User: The target is the bacterial large ribosomal subunit protein bL25: MATNLTVEKRNTEKRSFLTELRNKGHVPANLYGYGTESVALSVDEPEFVKAYREVGKNGVLKLKVDGKDYSVMVQEMQIHPLKNAVTHIDFIAIDLNKETEAEVPVVLTGDSAGVKEGGILQRVHATVNVKALPSDFPEQLEASVEHLNIGDSLYVKDLPTGSKYEILHEEDEVIASVTPPKLQDEETDPETEEADEAGDAPESSESVADDSQEGQGEEK

The starting nanobody, numbered sequentially along its chain, is: QVQLVESGGGLVQAGGSLRLSCAVSGRTFSTKAMGWFRQAPGKEREFVATIFRQFGATLYADSVKGRFTISRDTAKNMVFLQMNSLKIEDTALYYCAVGDSNPVELMKREGGYDYWGQGTQVTVSS

Co-folded model of the target and the binder:
């Protein structure tokens, strides 16, 4: 089902118009790209959030501006750091018949064997660049890390492939790896760091929280 | 550190074509836009074209629209400017620039870009 999003052109003469827009629950936006000049728009925030959730990060939306229909994708949205409200949106008009490039999330699934042994999963790429027609982007690329032991890596060649999209990274590029646990973090940081020499080096990690131990082992 | 190196400039006759390249090195995972600016002698530096990382969106100055094409090679961290139908007024020092997170309204201005190359000279003769 095509997802339409209602937008309106907005007045850009004064910055106070942005505050008024946001007080009414609308978000300022811009449209640019294929077949259009830059156009200032506004959109109802709840409606945008619903539409964006339906189509996903790389999904296509339909806008109507001055009676003309545009197929667009969300180039960027800005989110208020404290309120988590969308404060601005950039829409990019696209040609549905022409391949384009976009970042597609990589989702790692399963529990790594190496992490179960105390290793650390380090993620080099959270997304990968993909080339496809706008309608053919995968929502995400899933790859299992269950088989990764300490010292193993997941590479671009291990990601799912399909005939409708192309991953734009070298096959031997690392997506994630499992590294040995830090020796220092496993030993302890004492506590007692106050003194540079006395300790400054404390802690860490365990803070030594050696247990309570005491509590446990102190029956006697 | 991010570094940008332009190449491909030179002397060309009016009506001719030239292709500029810019190699970007350093930490570039966060780069959102790569663009070209130019500065003619005695003039302010002006916007030429920009390409966004996401979806390959492009913006052009009106003076070059239809004649210049910006493109990129994401795997090699390179951006290109294909300049066709060159005119004498296209003579300028051309700068490559990258920007991390500025809004569209700033991408036609120098303030939208955080890193700049040294420039490559393009001279169009009649």
């Amino acid at each position: 089902m095509a997802t339409n999003l209602t937008v309106e052109k907005r007045n850009t003469e004064k910055r106070s118009f942005l505050t008024e827009l946001r007080n009414k629950g609308h978000v300022p936006a811009n449209l640019y790209g294929y077949g259009t000049e830059s156009v200032a728009l506004s959109v109802d925030e709840p409606e945008f959030v619903k539409a964006y959730r339906e189509v996903g990060k790389n999904g296509v939306l339909k806008l109507k501006v001055d009676g003309k229909d545009y197929s667009v994708m969300v180039q960027e949205m800005q989110i208020h750091p404290l309120k988590n409200a969308v404060t601005h949106i950039d829409f990019i008009a696209i040609d549905l018949n022409k391949e384009t490039e976009a970042e597609v999330p990589v989702v790692l699934t399963g529990d790594s064997a190496g992490v179960k042994e105390g290793g650390i999963l380090q993620r080099v790429h959270a997304t990968v660049n993909v080339k496809a027609l706008p309608s053919d982007f995968p929502e995400q690329l899933e790859a299992s890390v269950e088989h990764l032991n300490i010292g193993d890596s997941l590479y671009v060649k291990d990601l799912p492939t399909g005939s409708k999209y192309e991953i734009l990274h070298e096959e031997d590029e690392v997506i994630a790896s499992v590294t040995p646990p830090k020796l220092q973090d496993e030993e302890t940081d004492p506590e007692t760091e106050e003194a540079d020499e006395a300790g400054d080096a404390p802690e860490s990690s365990e803070s030594v929280a050696d247990d309570s131990q005491e509590g446990q082992g102190e029956e006697k | 550190q991010v570094q940008l190196v332009e190449s491909g400039g030179g002397l060309v006759q009016a009506g001719g074509s030239l292709r500029l390249s810019c190699a970007v090195s350093g930490r570039t995972f966060s780069t959102k836009a790569m663009g070209w600016f130019r500065q003619a002698p005695g003039k302010e530096r002006e916007f030429v074209a920009t390409i966004f990382r996401q979806f390959g969106a492009t913006l052009y100055a009106d003076s070059v629209k239809g004649r210049f094409t910006i493109s990129r090679d994401t795997a090699k961290n390179m951006v290109f400017l294909q300049m066709n139908s060159l005119k004498i007024e296209d003579t300028a020092l051309y700068y490559c620039a990258v920007g991390d997170s500025n809004p569209v309204e700033l991408m036609k201005r120098e303030g939208g870009y955080d890193y700049w190359g040294q420039g490559t000279q393009v001279t169009v003769s009649s």

Model: Every structure and outcome here is predicted, not measured.

User: Would p.Phe52Ile, in the nanobody's CDR2, be a predicted gain or loss for binding?

Model: A predicted loss. The mutation trades an aromatic ring for a branched aliphatic side chain. Neither the starting design nor the mutant can be placed reliably on the target, so contacts cannot explain the result. The starting design remains the current lead.

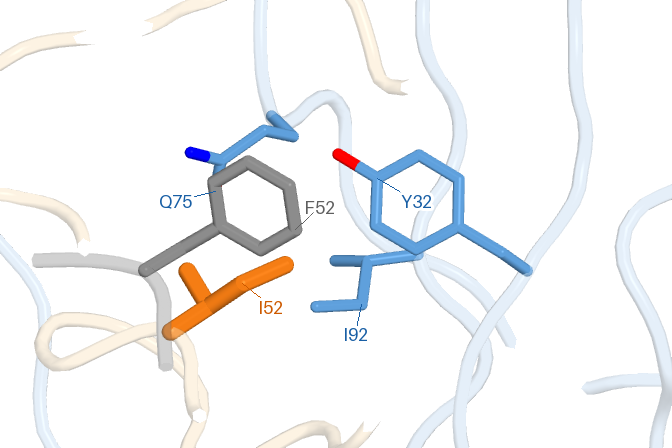
The p.Phe52Ile site, with the old side chain in gray, the new one in orange, and target Tyr32, Gln75 and Ile92 in blue. Here and below, any dashes link polar atoms that lie close in one sampled model; a bond that most other predictions lack is treated as absent in the text.

User: True or false: the p.Phe52Val mutant is expected to outperform the current lead in binding.

Model: False, it is expected to underperform. Valine is smaller still than isoleucine, and again there is no dependable binding geometry to interpret. Phe52 stays.

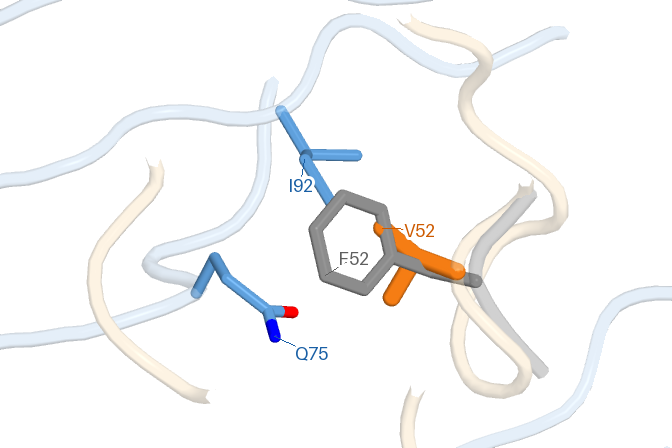
The p.Phe52Val site with target Gln75 and Ile92, the earlier binder superimposed on the mutant's pose.

User: Can p.Val104Ala, in CDR3, out-bind the current lead in the predictions?

Model: Yes, it can, by a wide predicted margin. The nanobody, previously without a clear position, now settles on the target. Its Ala104 rests against target Tyr32, and its backbone hydrogen-bonds to target Asp90. A lone methyl group may let the loop approach these strand residues more closely than branched valine allows. This mutant becomes the current lead.

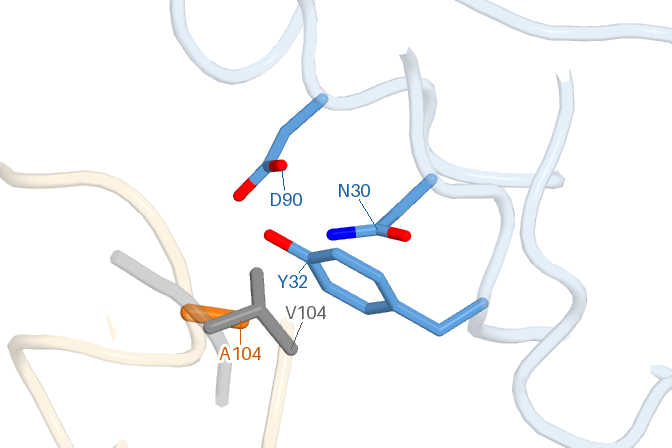
The p.Val104Ala site with target Asn30, Tyr32 and Asp90.

User: With Ala104 in place, would p.Phe52Ile be predicted to bind better or worse than the current lead?

Model: Far worse, in the prediction. In the lead, Phe52 lies against target Gln75, whereas with isoleucine the whole placement becomes uncertain. A flat ring may offer the glutamine a broad surface that a branched chain cannot reproduce.

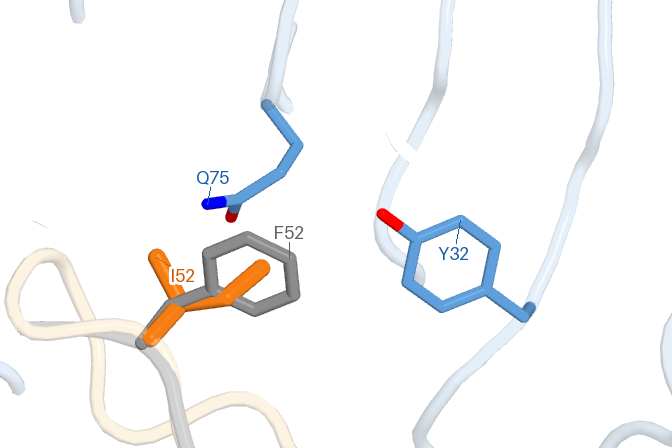
The p.Phe52Ile site with target Tyr32 and Gln75, the mutant superimposed on the earlier design's pose.

User: Would p.Ala104Leu be a gain or a loss for modelled binding?

Model: A large modelled loss. Leucine still touches target Tyr32, but the backbone hydrogen bond to target Asp90 disappears. Nearby, binder Ser101 loses its hydrogen bond to target Glu76, and binder Pro103 no longer sits against target Glu76 and Gln78. The extra bulk probably displaces CDR3, which fits alanine also beating valine here. Ala104 stays.

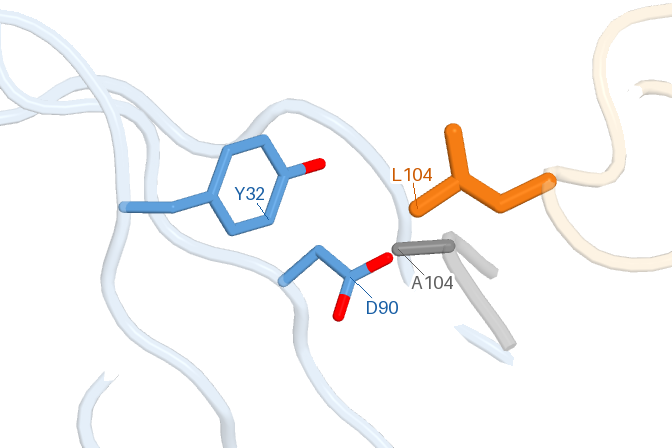
The p.Ala104Leu site with target Tyr32 and Asp90.

User: True or false: p.Phe52Arg would outperform the current lead in computed binding.

Model: False, its computed binding is much poorer. The ring's contact with target Gln75 is given up, and no reliable arrangement emerges. Arginine is large, but also flexible and charged. Taken with isoleucine and valine, this suggests that neither size nor hydrophobicity alone replaces the aromatic ring.

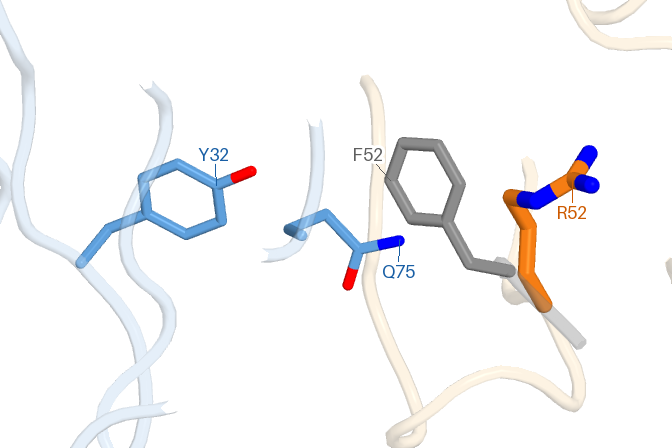
The p.Phe52Arg site with target Tyr32 and Gln75.

User: Can p.Phe55Asn, in CDR2, be expected to out-bind the current lead?

Model: No, it is expected to fall far short. Phe55 nestles among target Met73, Gln75, Ile92 and Ala102, while its backbone hydrogen-bonds to target Thr100 and to the backbone of target Glu101. With asparagine, the nanobody has no well-defined position. A small polar amide is probably a poor match for this largely hydrophobic patch, and the ring may also steady the backbone pairing.

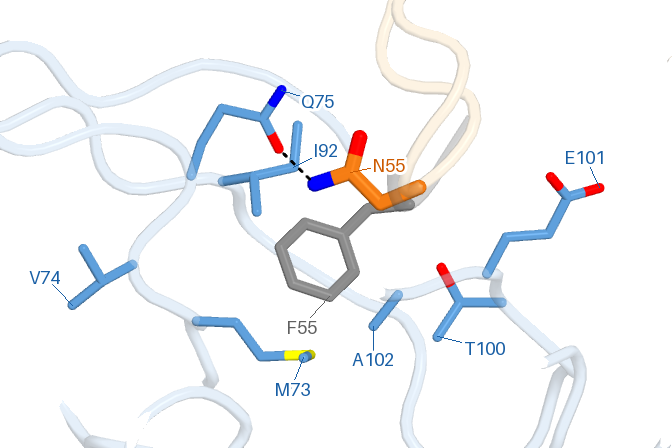
The p.Phe55Asn site with target Met73, Gln75, Ile92, Thr100, Glu101 and Ala102.

User: Would a mutant combining p.Thr31Val in CDR1, p.Gln54Phe in CDR2 and p.Pro103Ser in CDR3 be predicted to bind better or worse?

Model: It is predicted to bind far worse than the current lead. Binder position 31 has no lasting target contact either way. Gln54 touches target Ala102, and Phe54 extends that to target Val74 and Gln75. Pro103 fits against target Glu76, Gln78 and His88, whereas Ser103 only grazes target Glu76, Gln78 and Asp90.

Elsewhere, binder Phe55 exchanges its packing against target Gln75 for Thr100, and binder Asn102 meets target Glu76. The salt bridge from binder Lys32 to target Glu103 goes, as does Ser101's hydrogen bond to target Glu76. Those polar losses may outweigh the new packing, but no single mutation can be blamed.

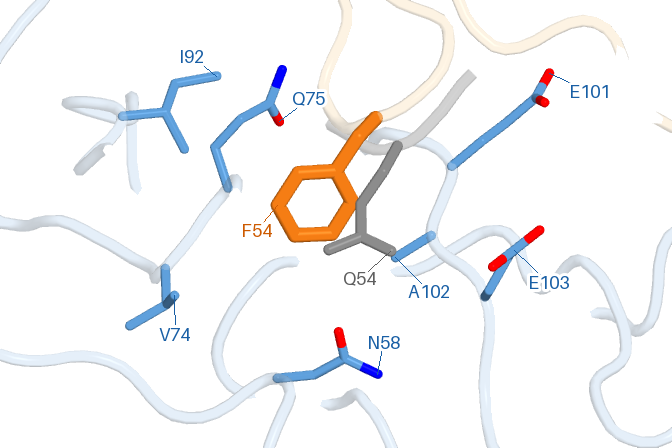
The p.Gln54Phe site with target Asn58, Val74, Gln75, Ala102 and Glu103.

User: Would p.Lys32Thr in CDR1, with p.Pro103Ile and p.Tyr115Gly in CDR3, be a computed gain or loss for binding?

Model: A computed loss. Neutral threonine gives up Lys32's salt bridge with target Glu103. Ile103 keeps only target Gln78 among proline's partners, and binder position 115 makes no consistent contact before or after. Binder Gln54 gains a hydrogen bond to the backbone of target Gln75, while target Glu76 gains contact with binder Asn102 and loses its bond to binder Ser101. The lost charge pair and reduced packing are plausible causes, though their effects cannot be separated.

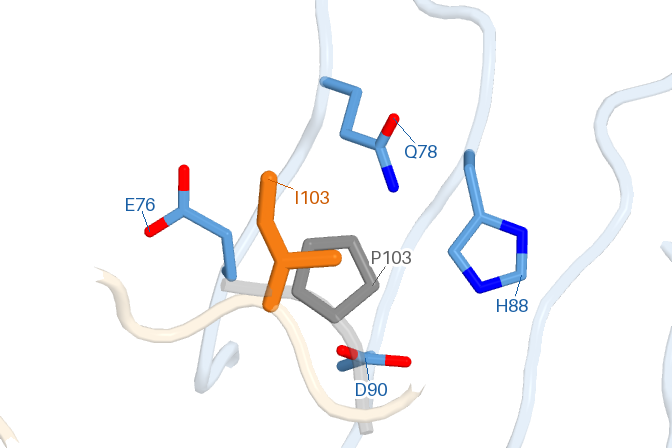
The p.Pro103Ile site with target Glu76, Gln78, His88 and Asp90.

User: True or false: p.Lys32Ser, p.Gln54Gly and p.Asp100Ala together are predicted to outperform the current lead.

Model: False, they are predicted to underperform badly. In the lead, Lys32 pairs with target Glu103 and Gln54 touches target Ala102, while Asp100 in CDR3 has no stable target partner. The mutant cannot be docked with any certainty. Losing the salt bridge and loosening CDR2 with glycine could both matter, as could an indirect effect on CDR3's shape.

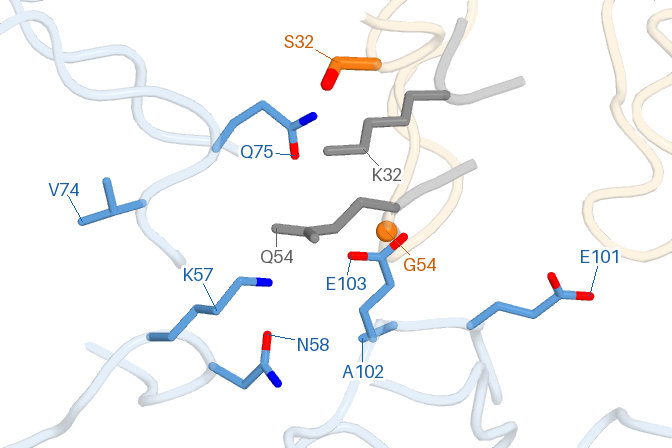
The p.Gln54Gly and p.Lys32Ser sites with target Lys57, Asn58, Gln75, Ala102 and Glu103.

User: Can p.Gln54Arg alone out-bind the current lead in the predictions?

Model: Yes, it can, as modelled. Where glutamine simply leans on target Ala102, arginine hydrogen-bonds to target Asn58 and to the backbones of target Lys57 and Val74. It also lies along target Lys57 and Gln75, and its own backbone bonds to that glutamine. Its length and hydrogen-bond donors appear to outweigh both the nearby positive charge of Lys57 and binder Phe55's lost contact with Gln75. The current lead now carries Arg54 and Ala104.

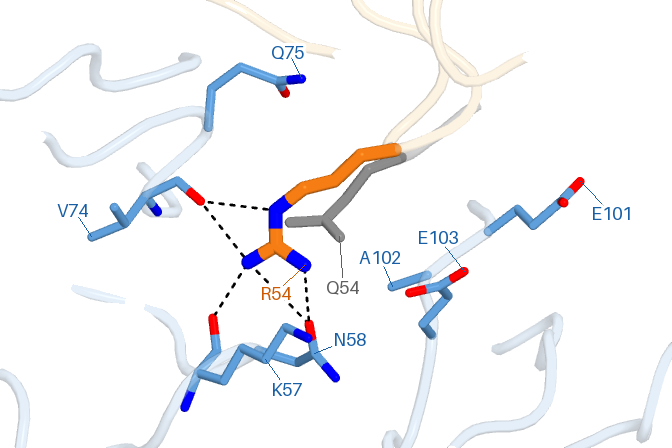
The p.Gln54Arg site with target Lys57, Asn58, Val74, Gln75 and Ala102.

User: Would p.Thr31Ile be expected to bind better or worse than the current lead?

Model: It is expected to bind worse. Neither side chain at this CDR1 position engages the target consistently, and binder Phe29 even gains contact with target His125. The contacts do not explain the decline, and Thr31 stays.

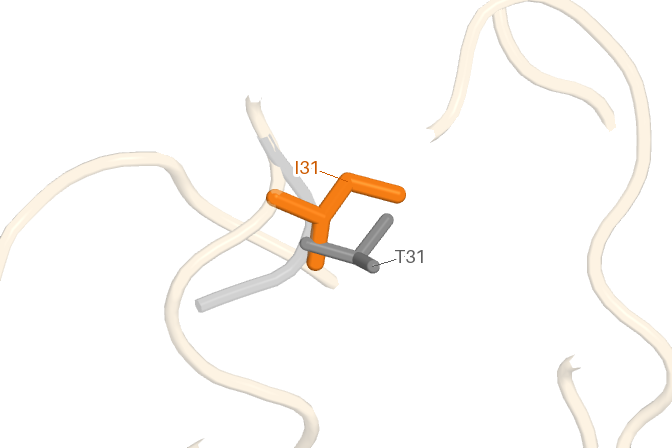
The p.Thr31Ile site, with no target residue near enough to draw.

User: Would p.Ala57Leu and p.Thr58Ile in CDR2, with p.Pro103Ser, be a predicted gain or loss for binding?

Model: A predicted gain. Ala57 reaches only target Ile92, while Leu57 also covers target Tyr32 and Gln75. Thr58 brushes target Tyr32, and Ile58 has no persistent contact. Ser103 replaces proline's packing with light contact to target Glu76, Gln78 and Asp90.

Binder Arg54 adds a salt bridge to target Glu103 and now bonds to the backbone of target Gln75, instead of reaching that residue through its own backbone. Target Glu76 again gains binder Asn102 and loses its bond to binder Ser101. Leucine's broader packing is an appealing explanation, but no mutant isolates it, and Ser103 also appears in an earlier losing combination. All three mutations join the current lead.

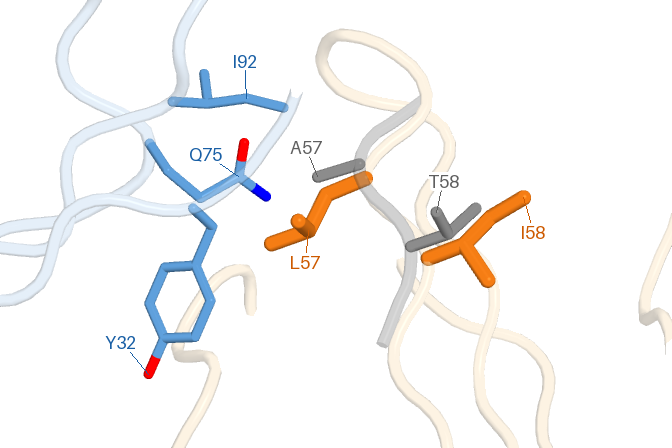
The p.Ala57Leu and p.Thr58Ile sites with target Tyr32, Gln75 and Ile92.

User: True or false: p.Arg27His, in CDR1, would outperform the current lead in modelled binding.

Model: False, the two are predicted to roughly tie. Neither arginine nor histidine holds a contact with the target, which probably explains why the change in size and charge matters little. The lead keeps Arg27.

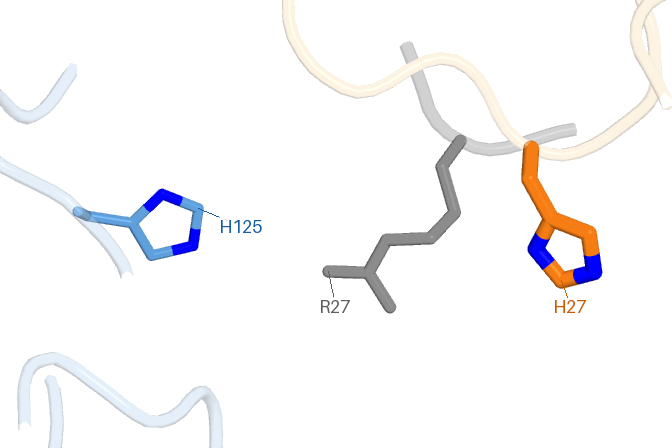
The p.Arg27His site with target His125.

User: Can a mutant with p.Phe29Asn in CDR1, p.Arg53Gln in CDR2 and p.Ser101Ala in CDR3 be expected to out-bind the current lead?

Model: No, its predicted binding falls far short. In the lead, Phe29 rests against target His125, His169 and Glu173. Arg53 forms a salt bridge with target Glu101 and touches target Asn129, while Ser101 only skims target Glu76. The mutant has no trustworthy placement. Removing the ring and the positive charge seems more costly than losing serine's hydroxyl, but the individual effects are unknown.

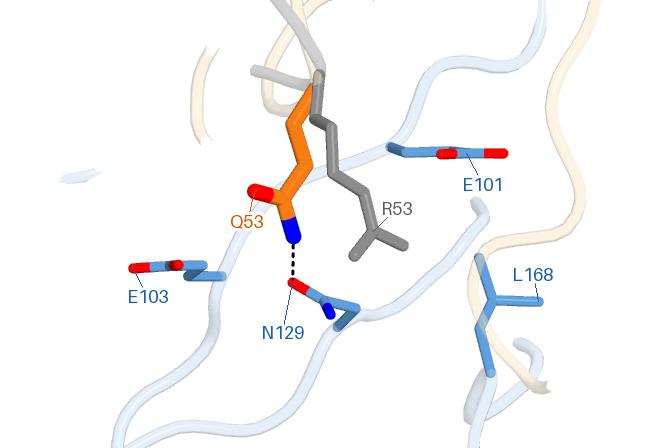
The p.Arg53Gln site with target Glu101, Glu103, Asn129 and Leu168.

User: Which design is best overall?

Model: The one carrying p.Gln54Arg, p.Ala57Leu, p.Thr58Ile, p.Pro103Ser and p.Val104Ala. It is predicted to bind far better than the start, with a confidently modelled interface.

Its sequence is: QVQLVESGGGLVQAGGSLRLSCAVSGRTFSTKAMGWFRQAPGKEREFVATIFRRFGLILYADSVKGRFTISRDTAKNMVFLQMNSLKIEDTALYYCAVGDSNSAELMKREGGYDYWGQGTQVTVSS

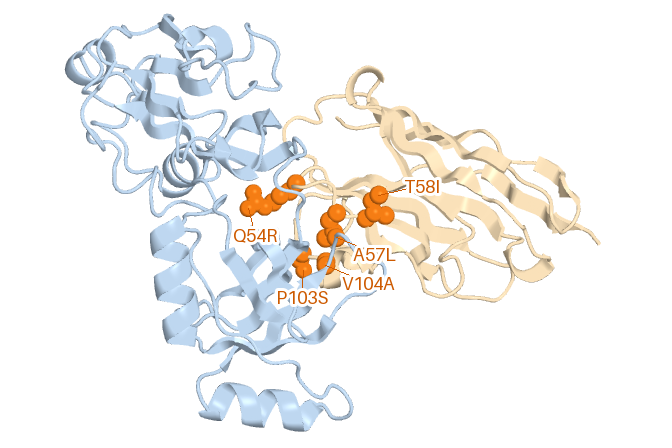
The whole final complex, with the target in pale blue, the binder in pale orange and the side chains that differ from the start as orange spheres.

User: What does this target want from a binder?

Model: The predictions favor a small side chain at binder position 104, where alanine sits against target Tyr32 and the backbone reaches target Asp90. In CDR2, they favor phenylalanine at 52 and 55, with Phe55 covering the patch around target Met73, Ile92 and Ala102. At binder position 54 they favor arginine, a long hydrogen-bond donor that reaches the target's backbone, Asn58 and Glu103.

Other modelled contacts are not tested singly. Binder Leu57 and Leu59 provide hydrophobic surface against target Tyr32, and binder Phe29 meets target His125 and His169. Binder Arg53 and framework Arg72 pair with target Glu101, while binder Asn102 hydrogen-bonds to target Gln75 and Glu103.

The predictions disfavor valine or leucine at binder position 104, replacing the rings at 52 or 55, and isoleucine at 31. They also disfavor combinations that remove positive charges facing target Glu101 or Glu103.